# Fitting a minibinder to a fungal tRNA deaminase

A methionine sits among hydrophobic and charged side chains at the binding site of the target, fungal tRNA(adenine(34)) deaminase. The 64-residue starting binder lays two helices against this surface.

Target: MSTYNPEFMKEALTVAQEAYDHFEVPVGCVFVLDNQKIIARGRNKPNESYNATRHAEIEAIDLILSEHDKDVFNQVDLYVTVEPCVMCASALRQVGIRHVYYGCGNDKFGGTGSVFNIHKDSRLDTTQSKGYPSEGGFFYEEAVIMLRKFYVRENQHAPVPRKKTNRVLKTEVAPIKKEEKSA

Starting binder: MTQKEFVKLMKENFDFLIEEGISKKQRRIIAKQIELELDVYREEGFSEKSIRKLKREMERFLNA

Predicted complex (target, then binder):
Amino acid sequence: MSTYNPEFMKEALTVAQEAYDHFEVPVGCVFVLDNQKIIARGRNKPNESYNATRHAEIEAIDLILSEHDKDVFNQVDLYVTVEPCVMCASALRQVGIRHVYYGCGNDKFGGTGSVFNIHKDSRLDTTQSKGYPSEGGFFYEEAVIMLRKFYVRENQHAPVPRKKTNRVLKTEVAPIKKEEKSA
Amino acid sequence: MTQKEFVKLMKENFDFLIEEGISKKQRRIIAKQIELELDVYREEGFSEKSIRKLKREMERFLNA
Repeated sequence: MSTYNPEFMKEALTVAQEAYDHFEVPVGCVFVLDNQKIIARGRNKPNESYNATRHAEIEAIDLILSEHDKDVFNQVDLYVTVEPCVMCASALRQVGIRHVYYGCGNDKFGGTGSVFNIHKDSRLDTTQSKGYPSEGGFFYEEAVIMLRKFYVRENQHAPVPRKKTNRVLKTEVAPIKKEEKSA
Repeated sequence: MTQKEFVKLMKENFDFLIEEGISKKQRRIIAKQIELELDVYREEGFSEKSIRKLKREMERFLNA
């Protein structure tokens, strides 16, 4: 049974700060086994490494899969500073995550409430993937502020449009949208 | 968000993950779940044109 612990969300925020300090979108996460042990941390990677940067959740899932059977995710909770995007929400569902706790919403591409409800759509329950609870609003203001600081800094360095792919999560005033149909 | 906008964002994210060099194992995990989700998108009113584009981008993502 999953139990929210704010200390793990603080750890996720610390990881997000590390991404910010390395000039990446400040999203951070921790995967917690049995409400007690952080078994992986993920953040967007700094681009000075010349290698690709990763979604915070995706890198951590890779690490966990290299060290554990997939079944471990049934006892693992994700703490993440920003609502998982549709692709991350899909990966989390496929591996069988137990619970997601997130900070602020992801209005542009969020997959656990904002754009789609990948985590709880019952039309997916007839597959090999099990839904999962996902709850937001934990350290909401801290998560939003960190993203806003990042985009302010990026604008100060871009008198000409940058070639960034709009990885930017639009989190300014992220009201929780009711489940309106996107079609 | 329109279905056109959603498909564009999905493509951008596939491109981004290809550039990031995520493992083939992770690509299969993501694609497997999105393949199941195509029926949900159809029920939400996505045209077959949009579904075909998503499938094409998924194939490129798996093979990149």

All structures and effects on binding here are computer predictions, not measurements. Each variant mutates the working design, the best binder so far, and is compared with it.

## The second helix and the loop beyond

Q: What happens with isoleucine 30 to glutamate and glutamate 37 to leucine?

A: A large loss is predicted, with no reliable binding pose. Binder Ile30 originally rests against target Ile58 and Ala91, while binder Glu37 hydrogen-bonds to target Ser90. Burying a charge or losing that bond could be responsible.

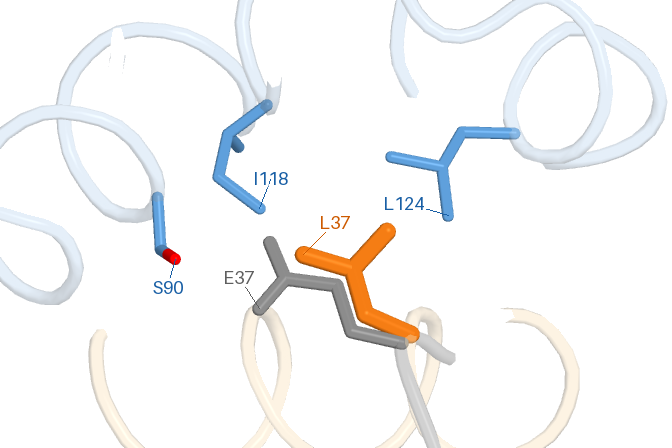
Glutamate 37 to leucine, overlaid on the earlier pose, with the old side chain gray, the new orange, and target Ser90, Ile118 and Leu124 blue. Only one of the repeated predictions is pictured each time, with dashes for its possible hydrogen bonds; the discussion ignores those that don't recur across predictions.

Q: What about glutamine 26 to glutamate with phenylalanine 46 to aspartate?

A: The pair is predicted to be very harmful, leaving the binder's placement uncertain. Binder Gln26 lies against target Ile58, Ile61 and Asp62, and binder Phe46 against target Phe116. Negative charges probably suit these oily or acidic neighbors poorly.

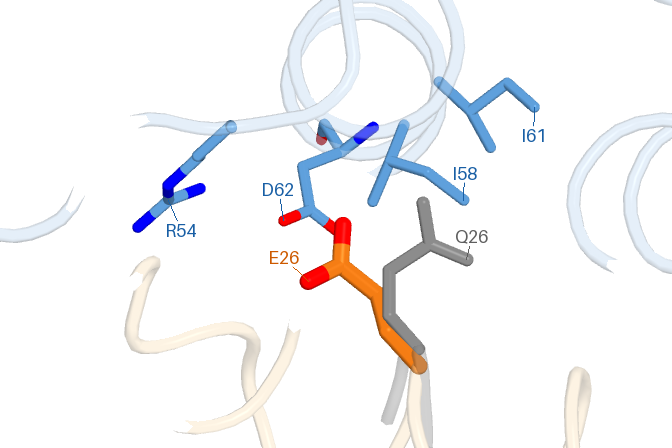
Glutamine 26 to glutamate, overlaid on the earlier pose beside target Ile58, Ile61 and Asp62.

Q: How do glutamine 33 to asparagine and glutamate 37 to tryptophan fare?

A: They bring a large predicted loss, and no dependable pose emerges. The original side chains hydrogen-bond to target Ser129 and Ser90, respectively. Asparagine may fall short of its partner, and tryptophan may crowd the site.

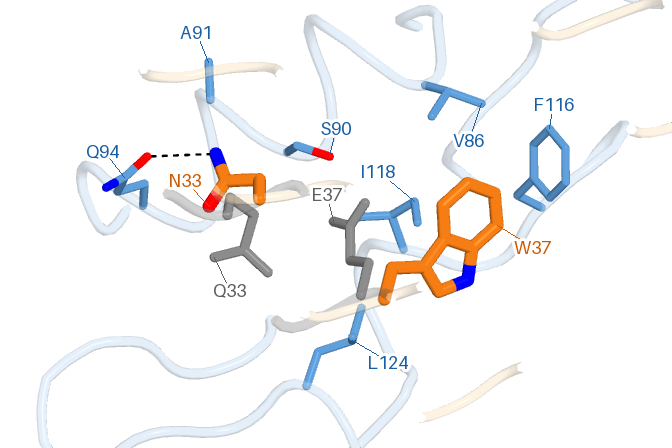
Glutamine 33 to asparagine and glutamate 37 to tryptophan, near target Ser90, Gln94 and Leu124.

## The acidic edge and hydrophobic center

Q: What does glutamate 20 to lysine do?

A: It gives a large predicted gain and joins the working design. The glutamate, on the first helix, has no steady target contact, whereas lysine forms a salt bridge with target Glu59. Either the new attraction or relief from repulsion could help.

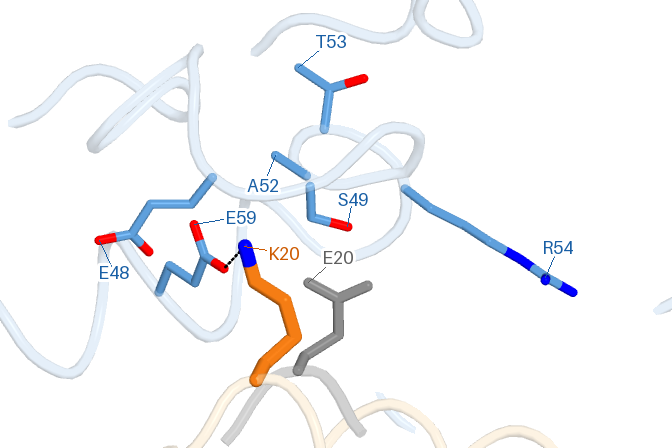
Glutamate 20 to lysine, near target Glu48, Arg54 and Glu59.

Q: What follows from isoleucine 29 to tryptophan?

A: This is predicted to be very harmful. Binder Ile29 fits against target Gln94 and Val95, but the variant cannot be placed with confidence. The double ring is plausibly too bulky here.

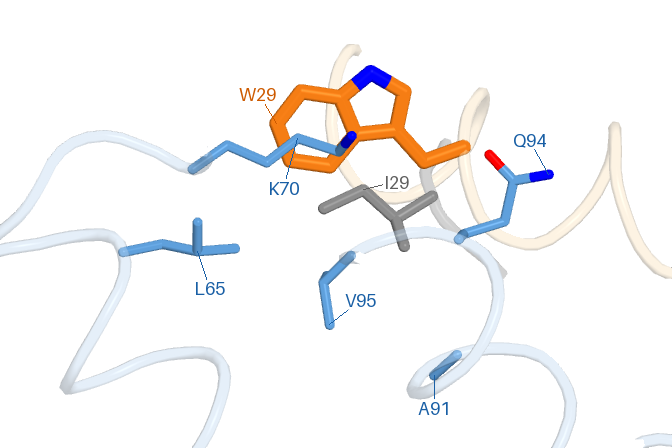
Isoleucine 29 to tryptophan, near target Leu65, Gln94 and Val95.

Q: And phenylalanine 14 to glycine?

A: The predicted loss is large. The ring covers target Met87, which glycine hardly reaches. Binder Phe61 now meets that methionine, while binder Ser23 loses its backbone hydrogen bond to target Asp62. Glycine probably leaves a cavity and may also loosen the first helix.

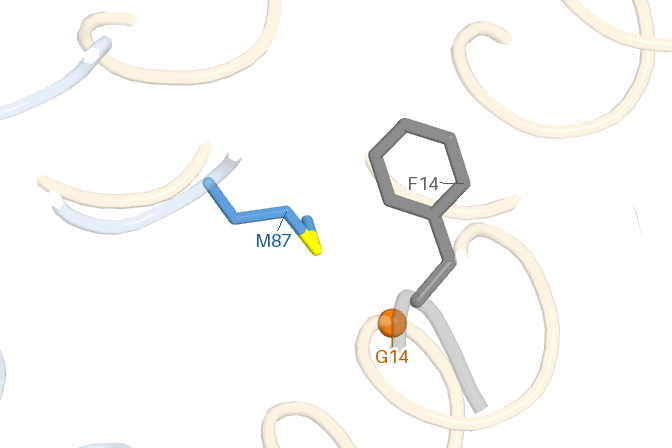
Phenylalanine 14 to glycine, beside target Met87.

Q: How does phenylalanine 6 to valine turn out?

A: It is predicted to be very harmful, with no trustworthy pose. From early in the first helix, the ring spans target Val86, Phe109 and Phe116. Valine is also hydrophobic but likely too short to cover this patch.

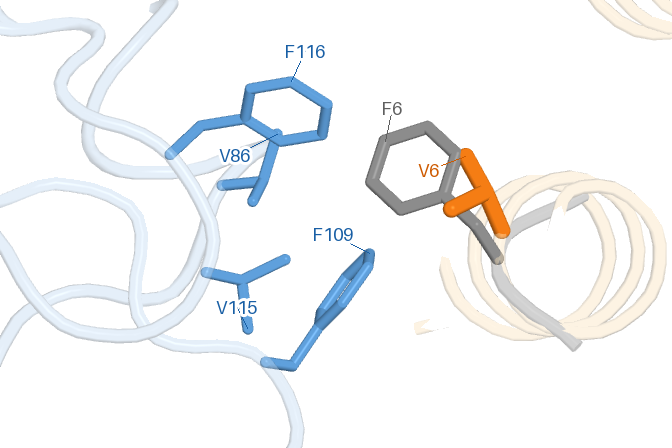
Phenylalanine 6 to valine, overlaid on the earlier pose beside target Val86, Phe109 and Phe116.

Q: What comes of serine 23 to arginine, in the loop between the helices?

A: It is predicted to be harmless but no improvement, so serine stays. Hydrogen bonds to target Asp62 give way to a salt bridge with the same residue, and binder Lys25 loses its contact with target Leu65. The exchange seems roughly even.

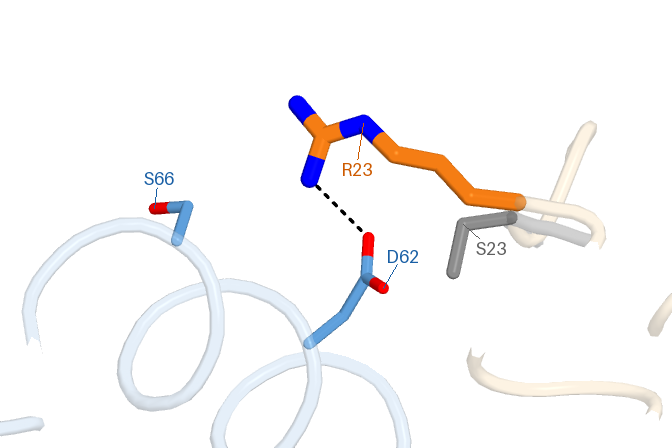
Serine 23 to arginine, near target Asp62 and Ser66.

Q: What about phenylalanine 6 to methionine with leucine 17 to isoleucine?

A: A large loss is predicted, and the pose becomes uncertain. Flexible methionine replaces the ring at the target's aromatic patch, while isoleucine reshapes a side chain that fits against target His55, Ile58 and Met87. Shape apparently matters beyond hydrophobicity, though either mutation could be at fault.

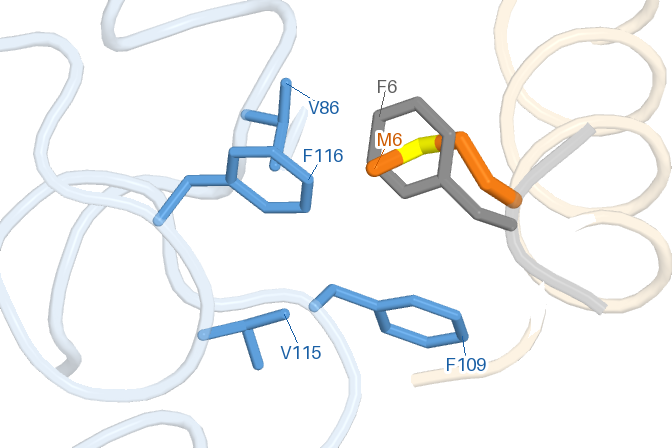
Phenylalanine 6 to methionine, near target Val86, Phe109 and Phe116.

## The first helix and the start of the second

Q: What do leucine 9 to phenylalanine and glutamine 26 to leucine do?

A: Together they are predicted to be very helpful, and both are kept. Binder Phe9 retains target Phe109 and adds target Cys85. Binder Leu26 gives up a hydrogen bond to the backbone of target Ile58, but keeps its neighbors and reaches target Leu65.

Elsewhere, target Phe109 trades binder Phe6 and Met10 for binder Met1, and binder Leu17 leaves target Met87. Better hydrophobic coverage may explain the result, but neither mutation can be credited alone.

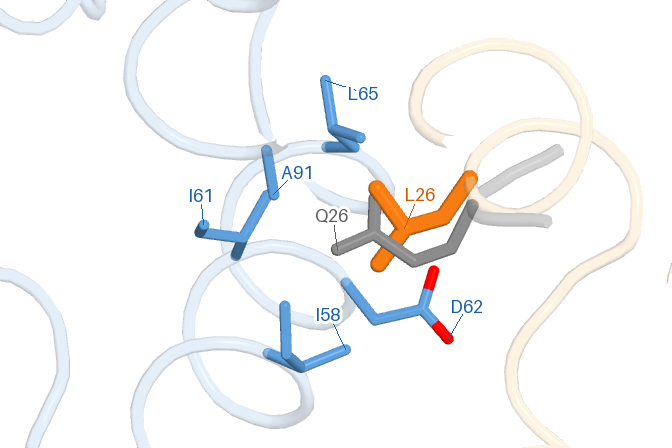
Glutamine 26 to leucine, near target Ile58, Ile61, Asp62 and Leu65.

Q: How do asparagine 13 to serine and phenylalanine 16 to glutamate fare?

A: The pair yields a predicted gain and enters the working design. Binder Ser13 preserves the hydrogen bond to target His55 and the contact with target Met87. Binder Glu16 still touches that histidine, but loses the ring's contacts with target Asn51 and Ala52.

Binder Leu17 and Ile34 now meet target Met87, and binder Ile22 meets target Glu59. The smaller side chains may let the helices settle more snugly.

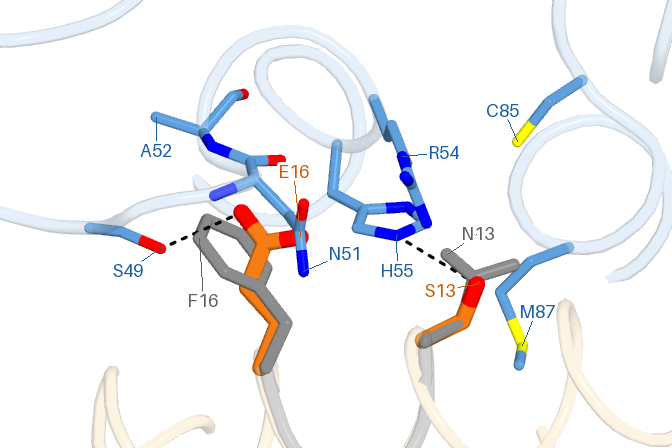
Asparagine 13 to serine and phenylalanine 16 to glutamate, near target Arg54, His55 and Met87.

Q: What happens with lysine 20 to glutamine and aspartate 39 to glycine?

A: They are predicted to be harmless, and the working design stays unchanged. Glutamine loses the salt bridge to target Glu59 and only grazes target Asn47 and His55. Binder position 39 has no steady target contact in either form.

This suggests that the earlier gain at position 20 owes more to removing glutamate than to forming the bridge, although the second mutation and the intervening changes blur the comparison.

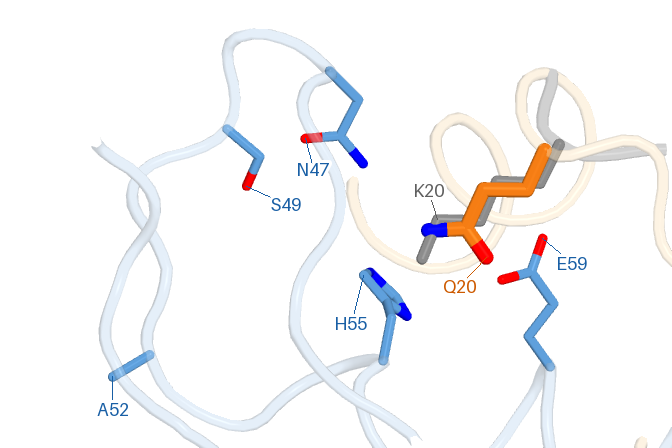
Lysine 20 to glutamine, near target Asn47, His55 and Glu59.

## The rim along the second helix

Q: What does leucine 36 to alanine do?

A: Neither gain nor loss is predicted, and leucine remains. It only brushes target Gln94, Leu124, Thr126 and Ser129, and alanine keeps just a faint contact with target Leu124. There seems to be little to lose.

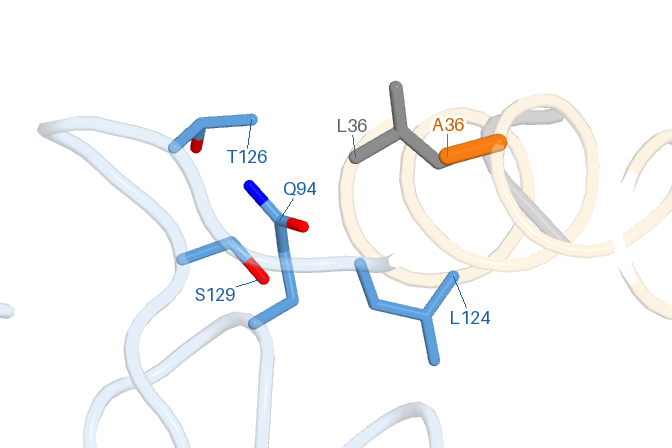
Leucine 36 to alanine, near target Gln94, Leu124, Thr126 and Ser129.

Q: And leucine 36 to isoleucine?

A: This too is predicted to be harmless and is not adopted. Isoleucine sits more firmly against target Leu124 and Thr126, yet with no evident benefit, so the position appears to contribute little.

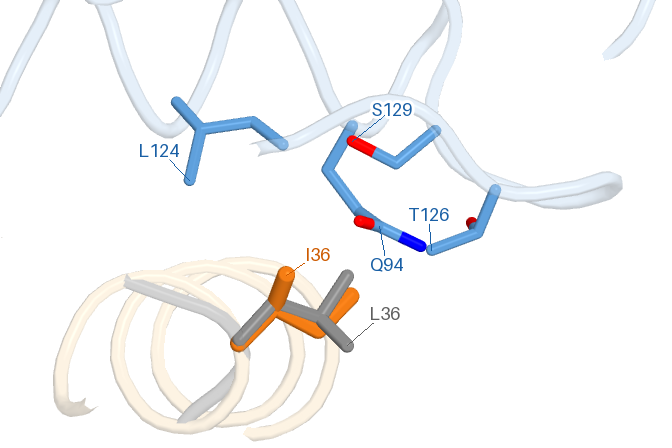
Leucine 36 to isoleucine, near target Leu124 and Thr126.

Q: What follows from lysine 25 to arginine with leucine 26 to tyrosine?

A: The result is a large predicted loss, so neither is kept. Where lysine skims target Leu65, arginine leans on it and hydrogen-bonds to its backbone. Tyrosine keeps leucine's neighbors, bonds to the backbone of target Ile58 and reaches target Ala91, which binder Ile30 no longer touches. The ring may displace that isoleucine, but the contacts do not clearly explain the loss.

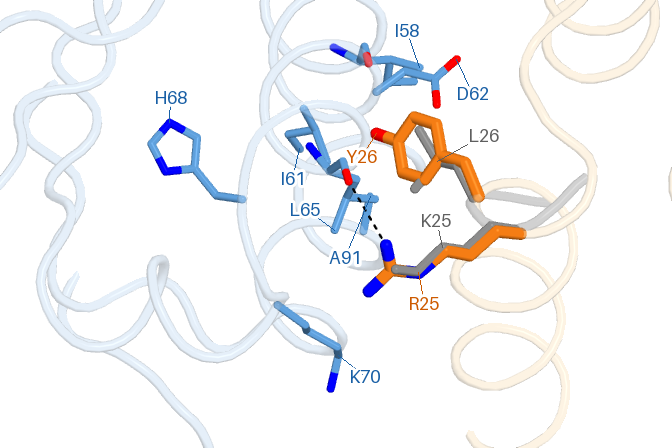
Lysine 25 to arginine and leucine 26 to tyrosine, near target Ile58, Leu65 and Ala91.

## The whole interface

The best design carries leucine 9 to phenylalanine, asparagine 13 to serine, phenylalanine 16 to glutamate, glutamate 20 to lysine and glutamine 26 to leucine. It has a confidently modelled interface and a large predicted gain over the start.

Final binder: MTQKEFVKFMKESFDELIEKGISKKLRRIIAKQIELELDVYREEGFSEKSIRKLKREMERFLNA

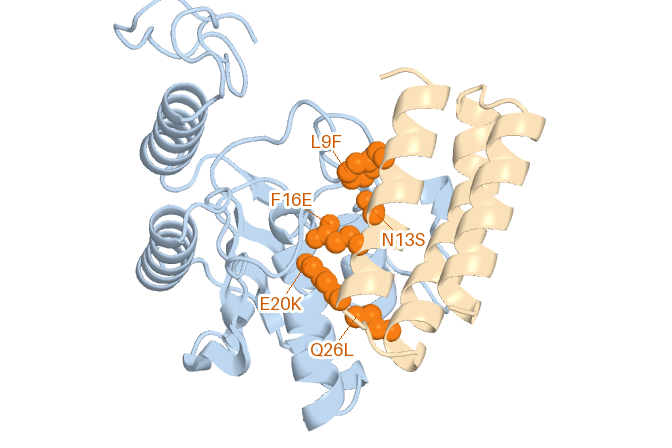
The final complex, with the target pale blue, the binder pale orange and the mutated side chains as orange spheres.

The predictions favor closely fitted hydrophobic side chains: binder Phe6 on target Val86 and Phe116, binder Phe14 on target Met87, and binder Ile29 on target Gln94 and Val95. Paired mutations also support binder Phe9, Leu17, Leu26 and Ile30, though less directly.

Around these, the favored design keeps polar partners, with binder Ser13, Gln33 and Glu37 hydrogen-bonding to target His55, Ser129 and Ser90, respectively. Binder position 16 needs no ring when paired with Ser13. Near target Glu59, binder position 20 suits lysine and appears to accept glutamine, while positions 23 and 36 tolerate the replacements tried.

On the binder, the predictions argue against shrinking Phe6 or Phe14, placing tryptophan at 29 or leaving glutamate at 20. An acid or a bulky ring at 26 is probably also best avoided.